Side-chain requirements of a minibinder against an archaeal XTP/dITP diphosphatase

The site on this archaeal XTP/dITP diphosphatase posed a mixed chemical problem: its aromatic and aliphatic side chains lay among charged residues and loop backbone. A binder had to cover nonpolar surface without stranding the polar groups beside it. All structures and binding outcomes described here were computed, not measured.

Target sequence: MEKLKIYFVTHNKGKVREFKEIVKDEDIEIEHIDMEYAELRSDNPEEISKEAVKKLAEKLKKAVVVEDSGLFIKALRDFPGTSSAYIHKRIGLDGILKLMDGVEDRAALYKSAVGYCEPGKRPVSFLGSENGTIATEVRGSFGFGHDPIFIPEGFDQTYGEMENASEAKKFRRRAVEQLVKFLKK

Starting minibinder sequence: MSDLSPEELQARLEDLARRIRAGDVDPDEVAELTKAFLDRKGPPSPELLDAFIEVFRALAKQV

Folding the sequences together gives this model.
Amino acid sequence: MEKLKIYFVTHNKGKVREFKEIVKDEDIEIEHIDMEYAELRSDNPEEISKEAVKKLAEKLKKAVVVEDSGLFIKALRDFPGTSSAYIHKRIGLDGILKLMDGVEDRAALYKSAVGYCEPGKRPVSFLGSENGTIATEVRGSFGFGHDPIFIPEGFDQTYGEMENASEAKKFRRRAVEQLVKFLKK
Amino acid sequence: MSDLSPEELQARLEDLARRIRAGDVDPDEVAELTKAFLDRKGPPSPELLDAFIEVFRALAKQV
């Protein structure tokens, strides 16, 4: 029988590859729609993803998914949080490390809020997270985003130092697996 | 930029955030005060850090 077709609306091809890998053994087909959409201005990534997919499902008349993800640093009161991409563009990884100068508690979370909506139905969102710490220097060049400064729990290296960073990252997988469970009812 | 005291920089950042929230964005001032903050030596006070973060939270909401 045909797979369930879901449209992932994003400009980030890396997110699409990771999503497809996570669901590769499921009866789910992911189709990429590369388009821009307005995002709700909120500190809550689940609100952002839910609002986005509700509007997109209505506009596109398709079952859609989006992901709002970011780095939440405890000592910085969850900054940059839902503004992570913007902040990375503005001050870079070196800028983030300067904000952490002298900070002893370097705890941080990666979060992924995967929003899903079918046309005419109520949107849902699934949150995945991953504990780690902020390194004291930029290390490595694998992955993307904040990976060269994020040391996942249980490791001594940043994701930027791991050739398999995209496969090793847990936070997106945790969110997507909840969506898969939801879709199987 | 002349050397701003931490208190002067904090006041400048707080005022900048207020103006940004009101829709008055001066990109040159954002760049200037960002550089001043990031070029500081040693950790900022909690209040100075909050002021800096609020500029960027305000900017993110203008987009």

In the starting model, binder helix 3 ran across target L76, F79, Y86, I87, R90, I91 and L99, while helix 2 and the following loop met the stretch from target I91 to G102. Each mutant was made from, and compared with, the best design up to that point, called the parent. All edits were in the binder, and residues belong to the binder unless identified as the target's.

1. I53D was tried, and predicted binding dropped. In the parent, I53 on helix 3 rested against target L76 and F79, whereas the mutant could not be placed reliably on the target. Aspartate probably failed because it removed hydrocarbon surface and brought a charge, costly to strip of water, to a nonpolar patch. The parent was kept.

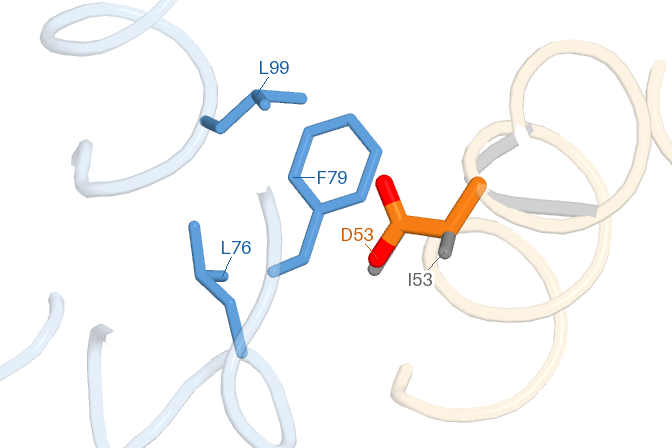
I53D near target L76, F79 and L99, with the mutant laid onto the parent's pose, the old side chain in gray, the new one in orange and target residues in blue. These views use one predicted model apiece and draw its polar contacts as dashes; the description keeps to bonds found in a majority of the models.

2. L38T+P43N was flagged as lower in predicted affinity. L38 on helix 2 had contacted target I91, G95 and K98, and P43 in the loop had lain against target G102. No dependable bound arrangement emerged for the mutant. The shorter, more polar threonine may have covered less surface, and asparagine may have loosened the loop, but these effects were not separated. Neither edit was retained.

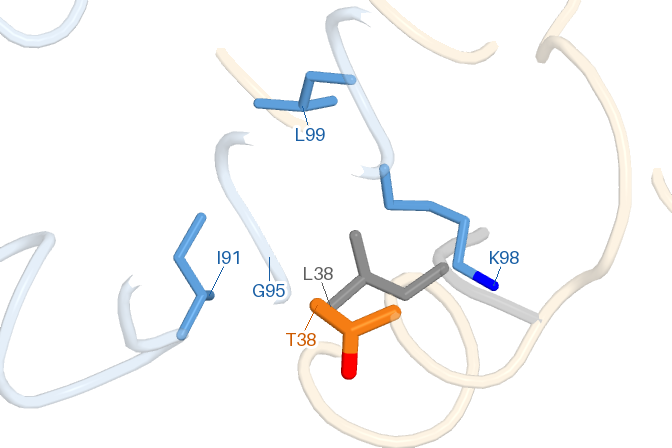
L38T with target I91, G95, K98 and L99.

3. K61R was compared with the parent, and its modelled binding was judged about equivalent. Near the end of helix 3, the backbone hydrogen bond from K61 to target R41 gave way to a salt bridge from R61 to target D43. Binder R40 also gained a backbone hydrogen bond to target K98. The exchange of polar contacts apparently brought no net benefit, and K61 stayed.

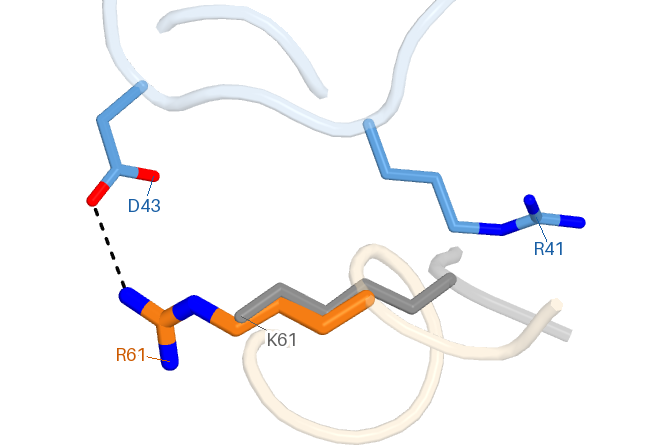
K61R with target R41 and D43.

4. The binder with E54D+F56Y was expected to bind more tightly than the parent. Both positions lay on helix 3, where neither acid at 54 made a persistent target contact. Y56 kept the phenylalanine's partners, target F79, I87, R90 and I91. Elsewhere, P43 reached target D101, R57 reached target F79 and A60 reached target Y86, while L38 left target G95. Tyrosine may have suited a nonpolar patch edged by arginine, although this pair alone could not assign the credit. Both edits were carried forward.

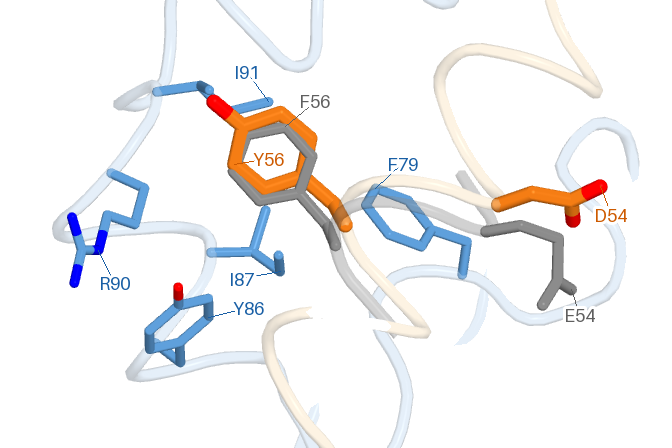
E54D+F56Y with target F79, Y86, I87, R90 and I91.

5. V63W was classified as affinity-enhancing in the prediction. The C-terminal valine had only grazed target R41, but tryptophan settled against target Y86. Its broad indole ring plausibly extended the coverage of that tyrosine, which L59 and A60 already touched. This mutant became the parent.

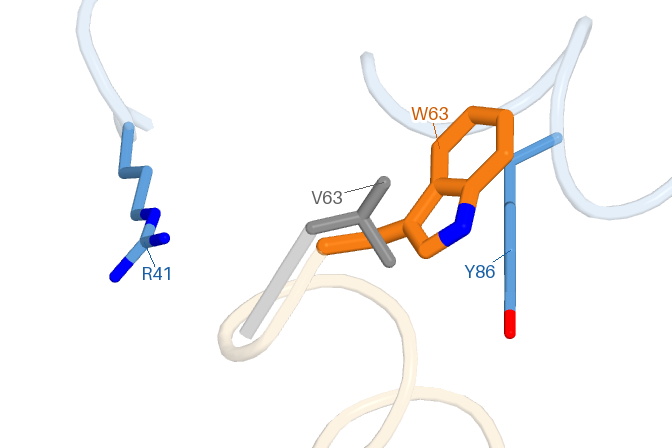
V63W with target R41 and Y86.

6. Given D50K+W63V, the model expected diminished binding. D50 on helix 3 had formed a salt bridge with target R77, and lysine put a positive charge beside that arginine instead. V63 still reached target Y86, though with a smaller side chain, and R40 lost its hydrogen bond to the backbone of target K98. Charge repulsion and removal of the favorable tryptophan could both have contributed. The parent was unchanged.

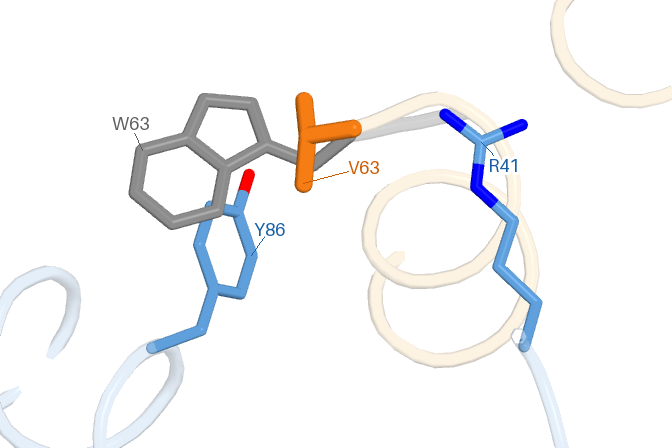
W63V with target R41 and Y86.

7. When L59G+A60I was tried, modelled binding fell sharply. Both helix 3 residues had contacted target Y86. Glycine gave up that contact, while isoleucine kept it and added target S83. L38 gained target I91, but Y56 lost it, and R57 no longer lay against target R77. Glycine may have weakened both packing and helix, or the bulkier isoleucine may have shifted the fit. Both edits were dropped.

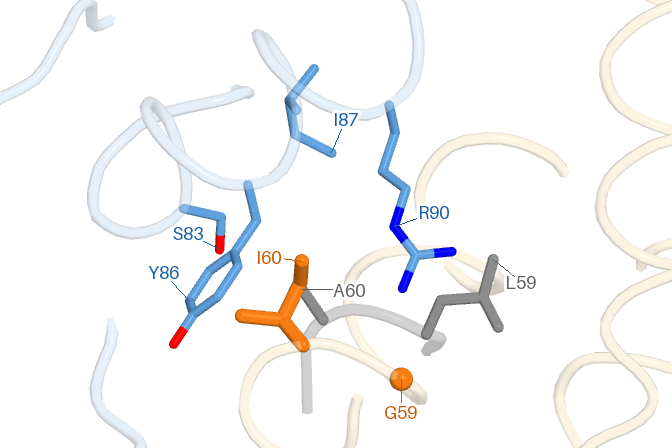
L59G+A60I with target S83, Y86, I87 and R90.

8. For F37Y+W63Y, predicted affinity was down. Y37 on helix 2 still met target L99, and the terminal Y63 still met target Y86, although P43 lost contact with target G102. These small differences did not clearly explain the result. A hydroxyl near leucine or a smaller terminal ring might have been responsible. The parent was retained.

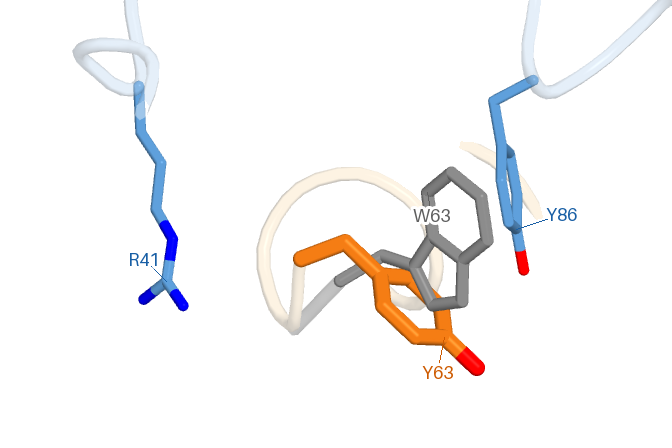
W63Y with target R41 and Y86.

9. Against the parent, the computed binding of F37I+L59F was judged far worse. I37 lost the helix 2 contact with target L99, whereas F59 stayed on target Y86. L38 gained target I91 and G95, and D50 gained a backbone hydrogen bond to target R77. However, R40 lost its bond to target K98, P43 left target G102 and Y56 left target I91. The pattern suggested a less favorable seating of the binder, attributable to either edit or both. Neither was kept.

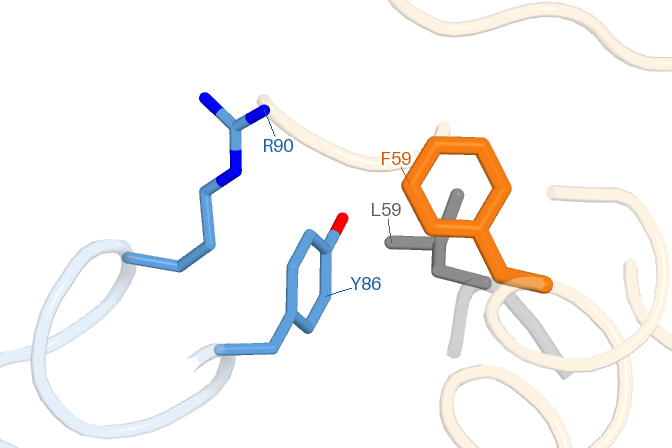
L59F with target Y86 and R90.

10. The binder with Y56F was predicted to bind far less tightly than the parent. Phenylalanine retained target F79, I87 and R90 but exchanged target I91 for target Y86. This reversal isolated the hydroxyl group and supported F56Y as the useful edit in mutant 4. No hydrogen bond from that hydroxyl to the target was identified, so its role remained uncertain, though it may have helped orient the ring. Y56 was retained.

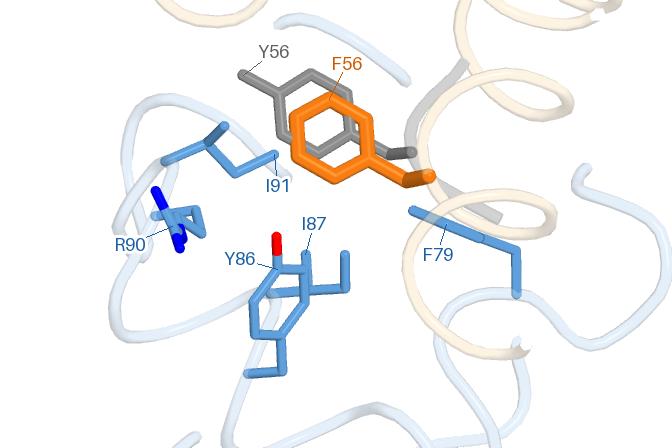
Y56F with target F79, Y86, I87, R90 and I91.

11. The model classified K61P as strongly affinity-reducing. The backbone hydrogen bond to target R41 disappeared, P61 met target Y86 and Q62 moved against target R41. Meanwhile, W63 lost target Y86, and R57 lost its packing against target R77 and F79. Proline lacks an amide hydrogen and constrains the backbone, so it probably distorted the end of helix 3. The edit was discarded.

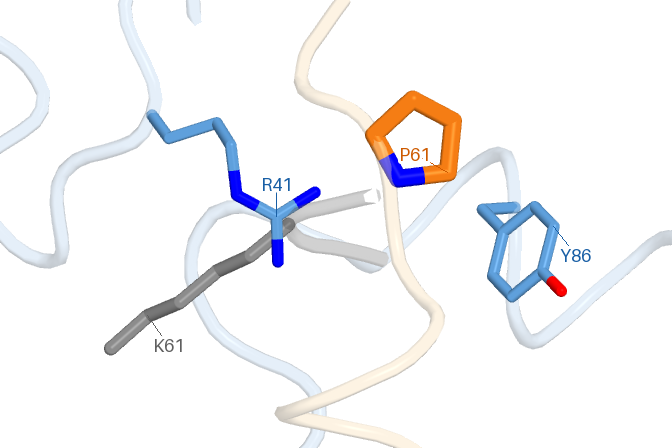
K61P near target R41 and Y86, with the parent laid onto the mutant's pose.

12. Given F52Y, greatly diminished binding was expected. This helix 3 ring stayed against target L99, and R57 gained a hydrogen bond to the backbone of target L76. However, L38 lost target K98, and P43 lost target D101 and G102. The added hydroxyl may have been hard to accommodate in nonpolar surroundings, displacing helix 2 and the loop. The substitution favored at position 56 thus did not transfer to 52, and F52 stayed.

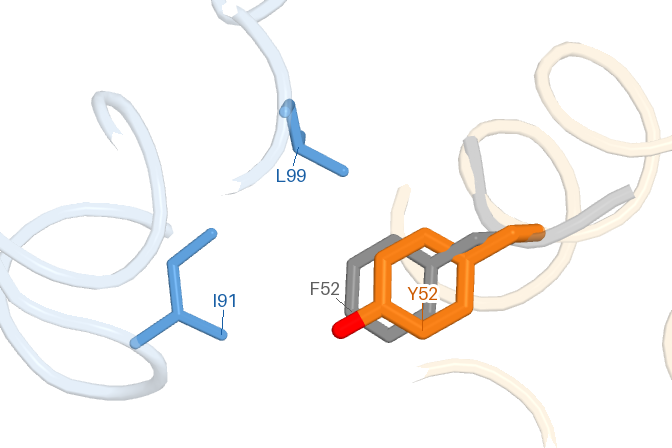
F52Y with target I91 and L99.

13. L49R was tried, and predicted binding rose markedly. On helix 3, arginine preserved the leucine's contacts with target L76 and L99 and added a hydrogen bond to the backbone of target L99. F37 gained target K98 and I53 gained target L99, while G42 formed a backbone hydrogen bond to target K98 as R40 lost its bond to that residue's backbone. Arginine probably served two purposes, with its hydrocarbon stem covering the leucines and its guanidinium group reaching a carbonyl. This mutant became the parent.

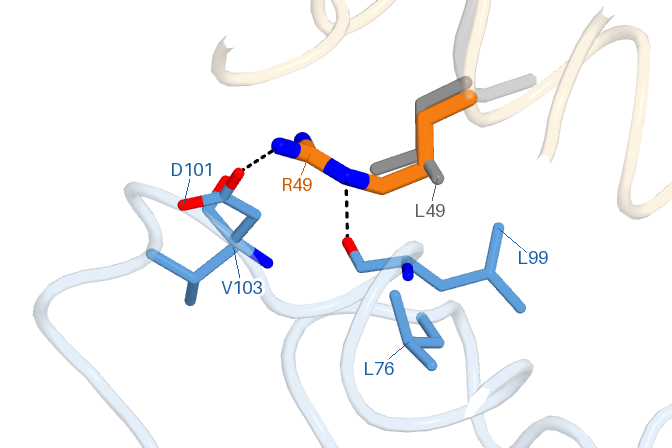
L49R with target L76, L99, D101 and V103.

14. K41D+R49F was flagged as much lower in computed affinity. In the parent, loop residue K41 only brushed target K98, while R49 supplied both packing and a hydrogen bond. The mutant's position on the target was too uncertain to assign contacts. Phenylalanine could not have reproduced the arginine's hydrogen bond, but the charge reversal in the loop may also have mattered. Neither edit was carried forward.

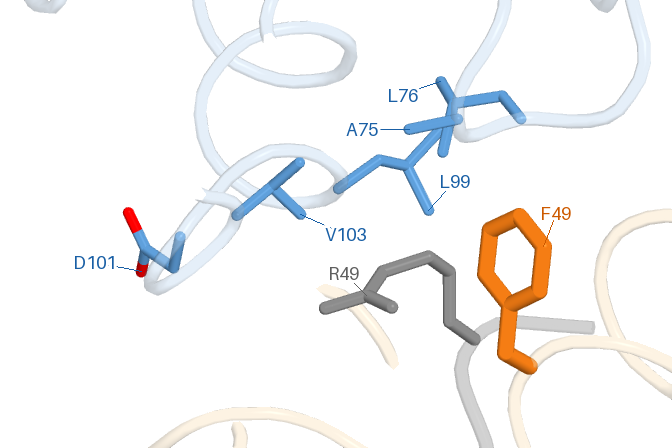
R49F with target A75, L76, L99, D101 and V103.

15. F37L+K61W was judged roughly equal to the parent in predicted binding. L37 made only glancing contact with target K98 and L99, where phenylalanine had packed. W61 kept the backbone hydrogen bond to target R41 and added packing against target R41 and S42. R49 lost its hydrogen bond to target L99, and I53 lost contact with the same residue. Gains at one end may have offset losses at the other, or both edits may have mattered little. The parent stood.

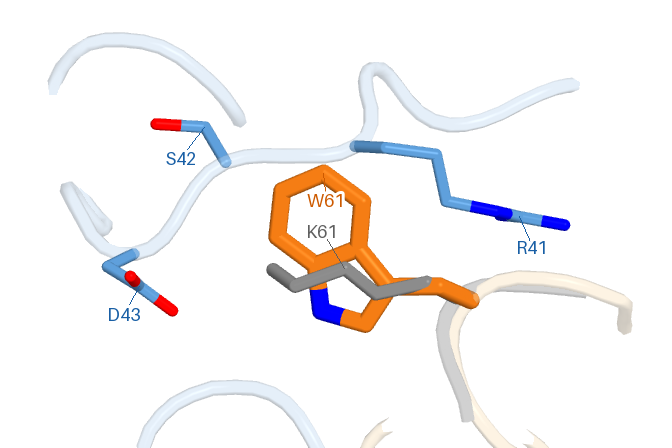
K61W with target R41, S42 and D43.

16. The binder with D54V was expected to bind about as tightly as the parent. In this parent, D54 formed a salt bridge with target R77, whereas valine made no lasting target contact. D50 and R57 stopped packing against target R77, and R57 gained a hydrogen bond to the backbone of target L76. The bridge from position 54 appeared dispensable, perhaps because D50 offered the arginine another acidic partner. D54 was kept.

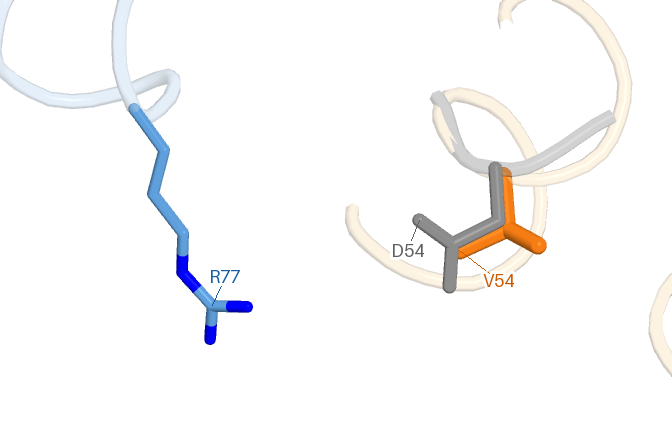
D54V with target R77.

The best design overall was mutant 13, which carried L49R+E54D+F56Y+V63W. It was predicted to bind far better than the starting design, and its interface was modelled with confidence.

Final minibinder sequence: MSDLSPEELQARLEDLARRIRAGDVDPDEVAELTKAFLDRKGPPSPELRDAFIDVYRALAKQW

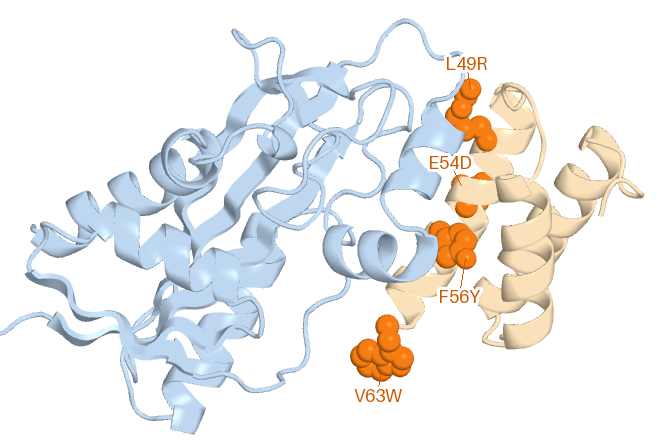
The whole final complex, with the target in pale blue, the binder in pale orange and the side chains that differ from the start as orange spheres.

The predictions favored a binder that presented a nonpolar face on helix 3, with polar groups at particular positions. I53 covered target L76, F79 and L99, and F52, preferred without a hydroxyl, covered target I91 and L99. Position 56 favored tyrosine over phenylalanine among target F79, I87, R90 and I91. Position 49 favored arginine, which could both pack and hydrogen-bond to the backbone of target L99. Tryptophan was preferred to valine at 63, although its contact with target Y86 was not evident in the final model.

Evidence from paired edits was less direct, but was consistent with an acid at 50 facing target R77, leucine and alanine at 59 and 60 beside target Y86, and nonpolar F37, L38 and P43 along the stretch from target K98 to G102. Positions 54 and 61 tolerated quite different side chains. The predictions disfavored aspartate at 53, tyrosine at 52, loss of the hydroxyl at 56 and proline at 61, and, less conclusively, a positive charge at 50 and glycine at 59.